# Designing a minibinder against Lmo0101

The target was the Lmo0101 protein from Listeriaceae, possibly a single domain of it.

Target sequence: MKKLNELSKSDLLLIFQALSDPIRLDIFLCLLKSKEKRFSGTTYNISKSTMSHHIKLLKEAKLINLRKEGTTHIYSVNQELVSLISHFFEECGEKDE

Starting design: NKFKKQAKELIKFIKKELGISSSYIIKILIALLKLILKVVGDDEDNEEFIELLKKFKKAVKKIAKNQ

Folding the sequences together gives this model.
Amino acid sequence: MKKLNELSKSDLLLIFQALSDPIRLDIFLCLLKSKEKRFSGTTYNISKSTMSHHIKLLKEAKLINLRKEGTTHIYSVNQELVSLISHFFEECGEKDE
Amino acid sequence: NKFKKQAKELIKFIKKELGISSSYIIKILIALLKLILKVVGDDEDNEEFIELLKKFKKAVKKIAKNQ
Repeated sequence: MKKLNELSKSDLLLIFQALSDPIRLDIFLCLLKSKEKRFSGTTYNISKSTMSHHIKLLKEAKLINLRKEGTTHIYSVNQELVSLISHFFEECGEKDE
Repeated sequence: NKFKKQAKELIKFIKKELGISSSYIIKILIALLKLILKVVGDDEDNEEFIELLKKFKKAVKKIAKNQ
């Protein structure tokens, strides 16, 4: 059961599957910049059901979180995952591989 | 190996196409690619990841063009 500080092959597969679409990639990049954001299908000129599909894939890859405040959906990046990725790269870039 | 070559080329492509964006965004994307290189780079069966990297590159290219 080794999972805390390393991403598995299947985790990476889901991540790249989720990011291999221009809309989903844009959502993720925007959330990296802004920390939290409200999105809707009108942002990308797509239906609510298509937007929900994109969000589902990003959540299943553990790339984003959703929370509700009243009727508003607020999206944010999964900071635990992003920090893990960032920490891995910075340490491996110099010493710890 | 074809997967490693493609992943390294994609790292260069991201730096070129998104280079003025945010160094944080570029760092995260490069970290992901380096991590996949470490985990899968020596696997005998990595064809699935090769196809995903192609799709990911197309997504990056489309985002860069919409800038």

The 67-residue binder lay against a largely hydrophobic target surface using its second and third helices. Helix 2 met target Leu12, Phe16, Leu29, Leu32, Ile85, Phe88 and Phe89, while helix 3 ran along the target from Lys9 to Asp26. In the loop between them, binder Asp43 formed a salt bridge with target Lys9. All structures and effects on binding here were computed, and none was tested experimentally.

1. If I had to sum up the prediction for I25V+A31S+F56Y in a word, it would be neutral. The shorter Val25 kept target Leu29 and Lys33 but lost target Leu32. Ser31 still met target Ile85 and Phe89, and Tyr56 kept target Phe16, Leu19 and Leu25. Both sites seemed to accommodate an added hydroxyl, and the starting design remained the running best.

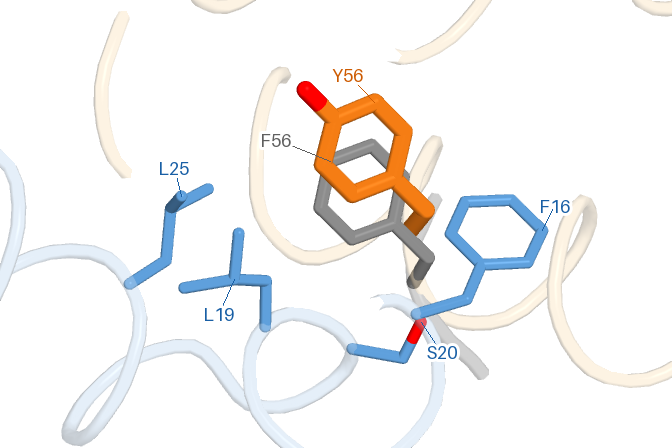
F56Y beside target Phe16, Leu19, Ser20 and Leu25, with the old side chain gray, the new one orange and target residues blue. Only one of the repeated predictions is pictured each time, with dashes for its possible hydrogen bonds; the text goes by what most predictions agree on, which may be fewer bonds.

2. Variant Y24W+L33Y+I63R was predicted to be strongly affinity-lowering. Trp24 and Tyr33 kept their respective partners, target Leu32 and Phe16, and Arg63 added a salt bridge to target Asp26. However, binder Leu32 lost target Phe16, and binder Lys38 lost target Phe88. The bulkier side chains may have disturbed the fit, though the contacts did not explain so large a drop.

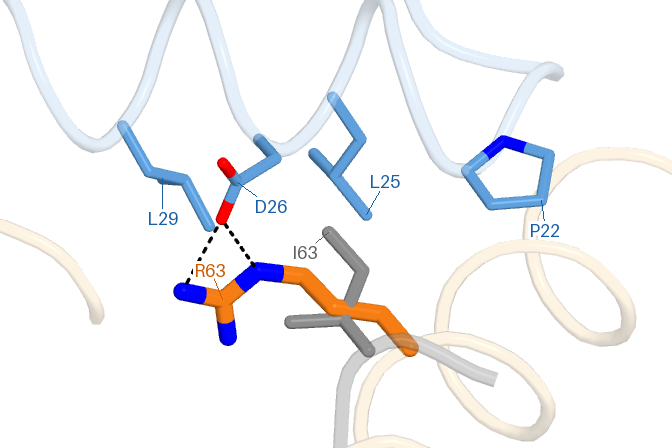
I63R with target Pro22, Leu25, Asp26 and Leu29.

3. K34N+L52P was modelled as a far worse binder than the running best. Binder Lys34 had rested on target Phe89, and binder Leu52 on target Leu13, Phe16 and Gln17. The variant could not be placed reliably on the target, leaving no new contacts to interpret and no way to blame either change.

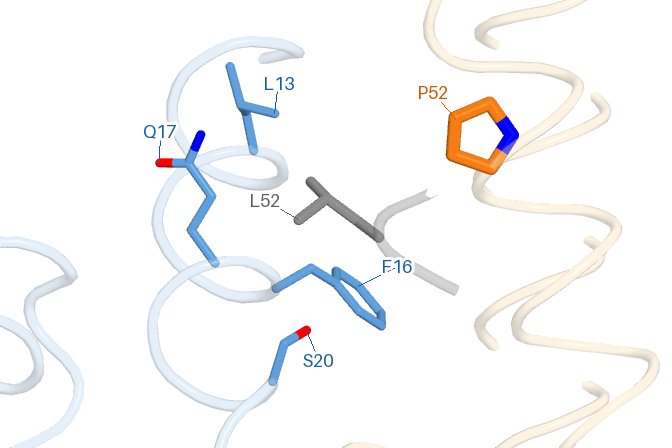
L52P, laid onto the earlier design's pose, with target Leu13, Phe16, Gln17 and Ser20.

4. In short, the prediction for K27P+L53Q+I63E was much worse. Glu63 lost target Leu25 and brought a negative charge close to target Asp26, where repulsion was a plausible cost. Gln53 put a polar group against target Phe16, and Pro27, though still touching target Phe89, may have strained helix 2. The salt bridge from binder Asp43 to target Lys9 also disappeared.

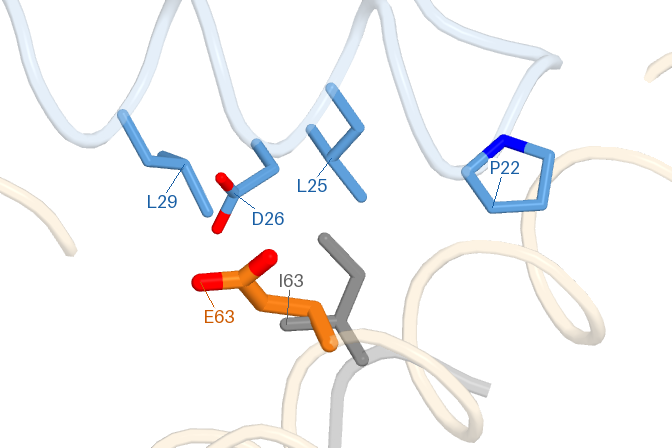
I63E with target Pro22, Leu25, Asp26 and Leu29.

5. Variant K34N+I63V was computed to lower affinity sharply. It shortened the side chains that had met target Phe89 at one site and target Leu25 and Asp26 at the other. No trustworthy binding arrangement emerged, so the cause stayed unclear.

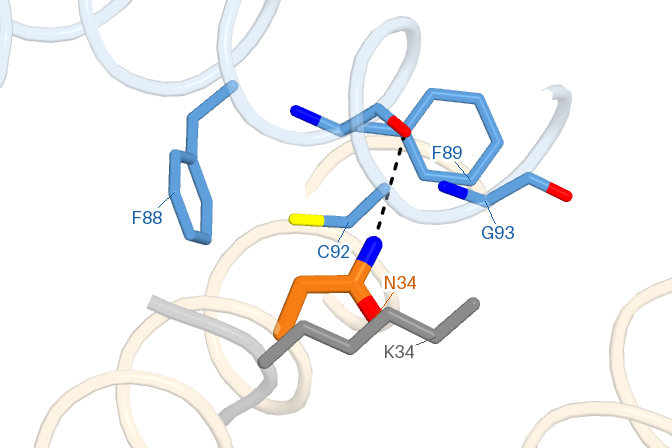
K34N with target Phe88, Phe89, Cys92 and Gly93.

6. I25A+K38Y+F49L was expected to bind far more weakly than the running best. It trimmed binder Ile25, which had touched target Leu29, Leu32 and Lys33, and removed the ring of binder Phe49 from target Lys9, Leu12 and Leu13. It also replaced a lysine lying against target Phe88. Shrinking two hydrophobic side chains may have been costly, but the placement was too uncertain to tell.

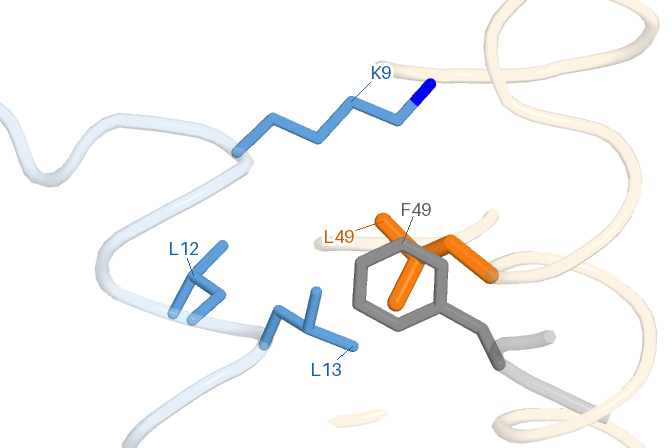
F49L, laid onto the earlier design's pose, with target Lys9, Leu12 and Leu13.

7. The computed verdict on V40L+L52Y+A59L was far worse. All three changes enlarged binder side chains already touching the target: position 40 at Lys9, 52 around Phe16 and Gln17, and 59 at Asp21, Pro22 and Leu25. Crowding was one possible reason, although there was no dependable complex in which to check.

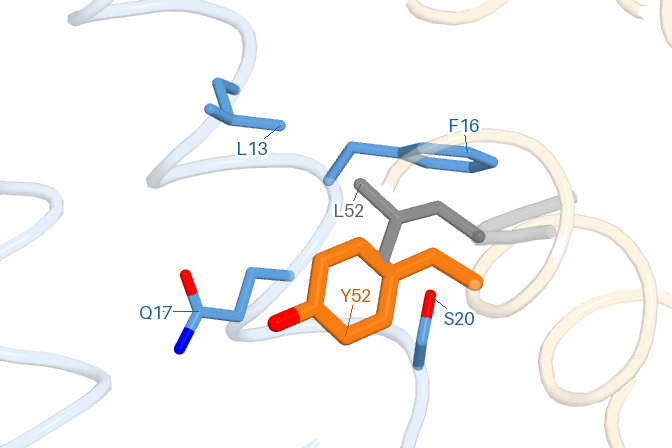
L52Y with target Leu13, Phe16, Gln17 and Ser20.

8. Variant L32T+L35F+K62I was predicted to be affinity-lowering. Binder Leu32 had nestled against target Ile15, Phe16 and Ile85, whereas the smaller, polar Thr32 only grazed Ile85. Phe35 extended its reach to target Leu4, and Ile62 stayed on target Pro22. The thinner packing at position 32 may have outweighed the added contact.

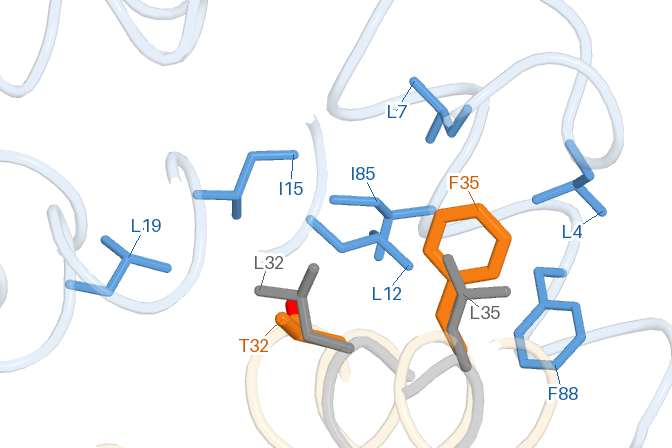
L35F and L32T with target Leu4, Leu7, Leu12, Ile15, Leu19, Ile85 and Phe88.

9. I26A+L52P was modelled as a better binder and became the running best. Position 26 had no lasting target contact before or after. Pro52 gave up target Leu13 but kept Phe16, Gln17 and the backbone hydrogen bond to Ser20. Binder Lys55 and Phe56 now also met target Ser20, and binder Asp45 paired with target Lys9. The compact proline may have let helix 3 settle differently, but neither change was tested alone, and L52P had fared badly alongside K34N.

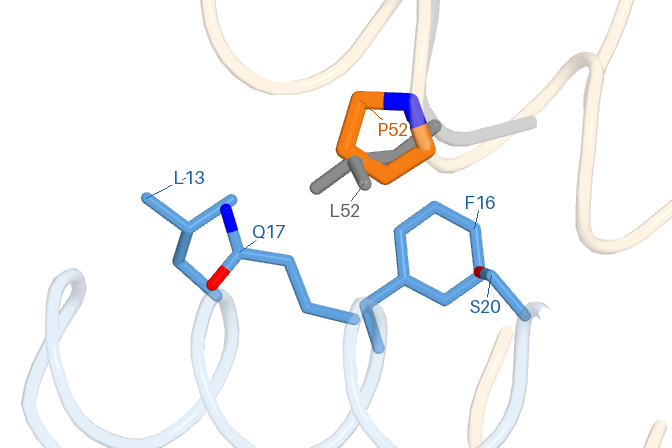
L52P with target Leu13, Phe16, Gln17 and Ser20.

10. Summed up in a word, the prediction for I20K+A31G was neutral. Binder position 20 stayed clear of the interface, and Gly31 only brushed target Ile85, Phe88 and Phe89. Binder Asp45 lost its salt bridge to target Lys9. Neither that bridge nor the alanine's methyl group appeared essential, and the running best was kept.

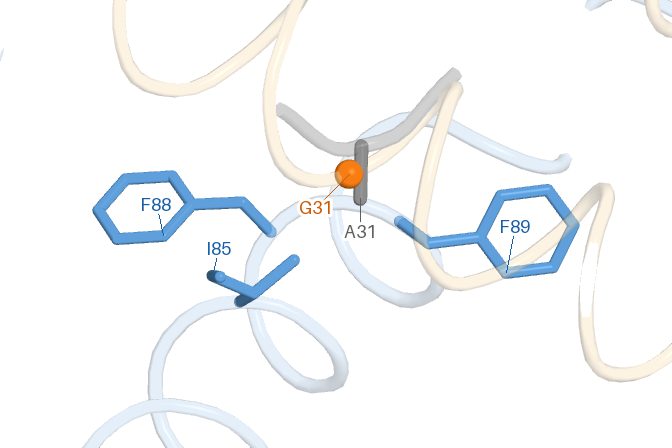
A31G with target Ile85, Phe88 and Phe89.

11. Variant L32R+K55L+I63L was computed to be strongly affinity-lowering. Arg32 abandoned target Ile15 and Ile85 for Leu19 and Phe28, carrying a charge into hydrophobic surroundings. Leu55 kept target Ser20, while Leu63 retained only target Leu25. Binder Lys27 and Ile30 both lost target Phe89. Together with candidate 8, this suggested that position 32 suited a nonpolar side chain, though neither candidate isolated it.

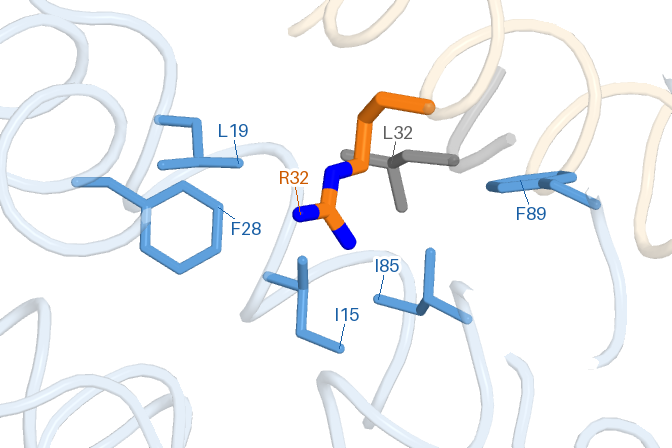
L32R with target Ile15, Leu19, Phe28, Ile85 and Phe89.

12. A31G+K34N+I36L was expected to bind better than the running best, and replaced it. Asn34 kept the lysine's contact with target Phe88 and added a hydrogen bond to that residue's backbone. Gly31 lightly touched target Ile85, Phe88 and Phe89, and Leu36 kept target Phe16 but lost Leu12. Binder Ile28 gained target Phe28, while salt bridges to target Lys9 and Glu90 were lost. The new hydrogen bond may have helped, but K34N had also appeared in poor candidates, so credit belonged to the combination.

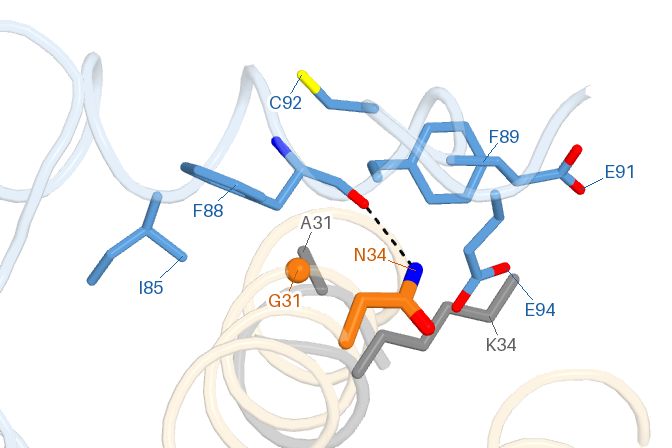
K34N and A31G with target Ile85, Phe88, Phe89, Glu91, Cys92 and Glu94.

13. The predicted outcome for N46Y+F49L+I63V was much worse. Tyr46, like the asparagine before it, made no consistent target contact. Leu49 held only target Leu13, where the phenylalanine had also covered Lys9 and Leu12, and binder Glu48 lost target Leu13. Val63 kept target Leu25 but lost Asp26. Packing had thinned at both ends of helix 3.

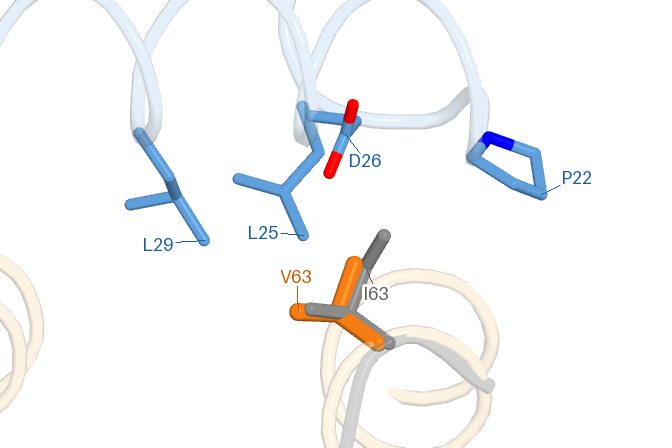
I63V with target Pro22, Leu25, Asp26 and Leu29.

14. Variant N46Y+I63V was predicted to be affinity-preserving, and the running best stood. Tyr46 again stayed off the target, and Val63 again touched only target Leu25. This candidate differed from the previous one solely in retaining Phe49, so F49L accounted for the large drop in that background. The broad aromatic ring probably covered the target helix in a way leucine could not.

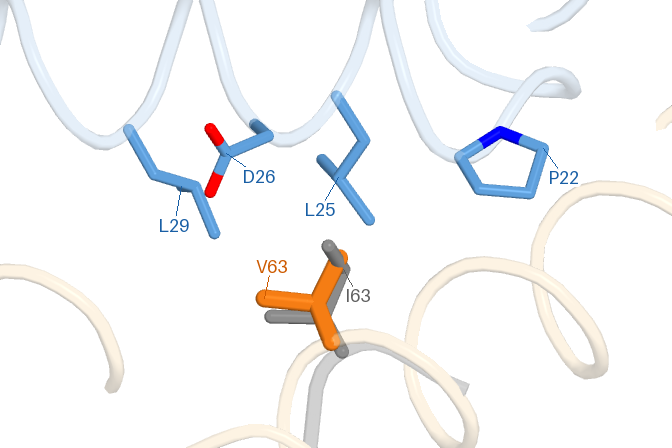
I63V with target Pro22, Leu25, Asp26 and Leu29.

15. I25L+F49L was modelled as a weaker binder than the running best. Leu25 added target Leu32 to the isoleucine's partners, Leu29 and Lys33. Leu49 kept target Lys9 and Leu13 but lost Leu12, and binder Glu48 again left target Leu13. Extra packing on helix 2 apparently could not make up for the missing ring.

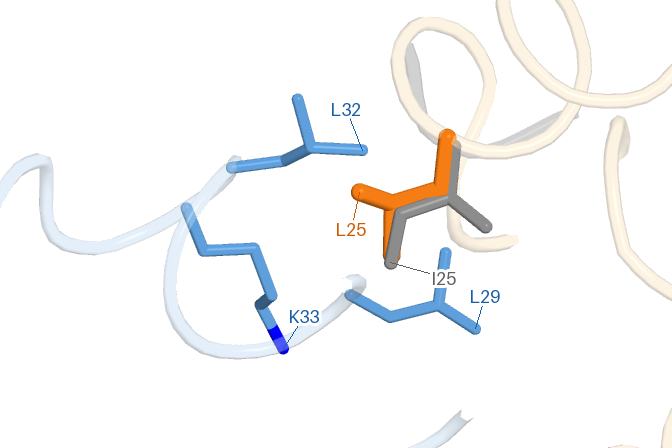
I25L with target Leu29, Leu32 and Lys33.

16. In a word, the prediction for S22D+F49L was worse. Asp22 made only glancing contact with target Lys33, despite their opposite charges. Leu49 again lost target Lys9 and Leu12, which was the likelier source of the decline.

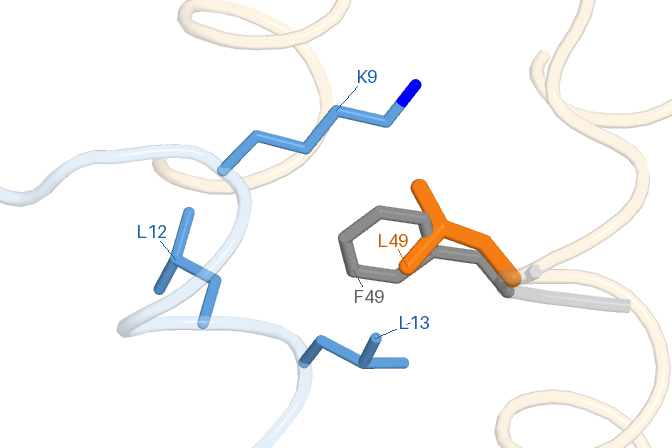
F49L with target Lys9, Leu12 and Leu13.

17. Variant S22T+I25M+F49L was computed to lower affinity greatly. Thr22 stayed off the target, Met25 kept only target Leu29, and Leu49 had no persistent partner. The binder shifted, with its Leu33 losing target Phe16 and its Pro52 losing target Gln17. Weaker packing on both helices may have allowed the slip.

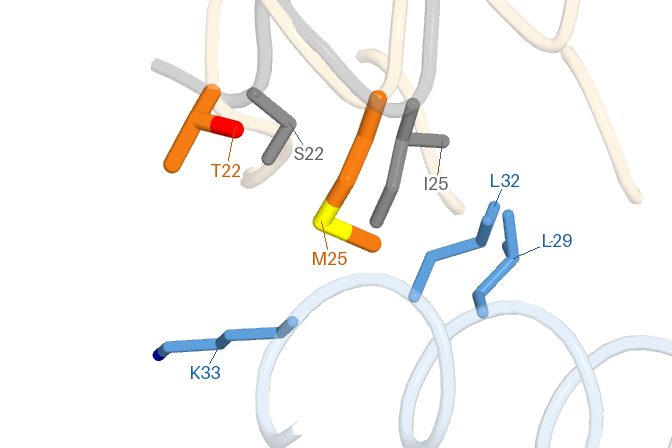
I25M and S22T with target Leu29, Leu32 and Lys33.

The best design overall was candidate 12, carrying I26A+A31G+K34N+I36L+L52P. It had a confidently modelled interface and was predicted to bind far better than the start.

Final design: NKFKKQAKELIKFIKKELGISSSYIAKILIGLLNLLLKVVGDDEDNEEFIEPLKKFKKAVKKIAKNQ

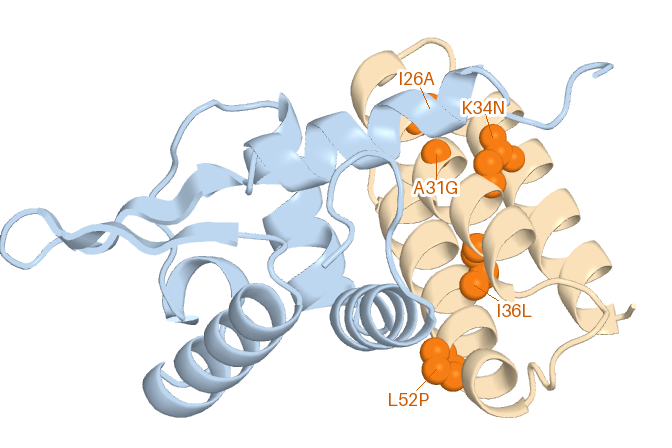
The whole final complex, with the target pale blue, the binder pale orange and side chains that differ from the start as orange spheres.

For this target, the predictions favored broad hydrophobic coverage from both helices. The clearest preference was for binder Phe49 over target Lys9, Leu12 and Leu13, since every candidate with leucine there fared worse. Binder Leu32 met target Ile15, Phe16 and Ile85, and binder Leu33, Leu36 and an aromatic residue at 56 also gathered around target Phe16. Binder Ile25 and Ile28 covered the patch around target Leu29 and Leu32, while position 63 accepted isoleucine or valine against target Leu25.

In combination with other changes, the predictions also favored a small residue at binder position 31, Asn34 reaching the backbone of target Phe88, and Pro52 beside target Phe16 and Gln17. They argued against losing the ring at 49 and, less certainly, against polar or charged residues at 32, either charge at 63, and enlarging several contact residues at once. An added salt bridge was no guarantee of stronger predicted binding.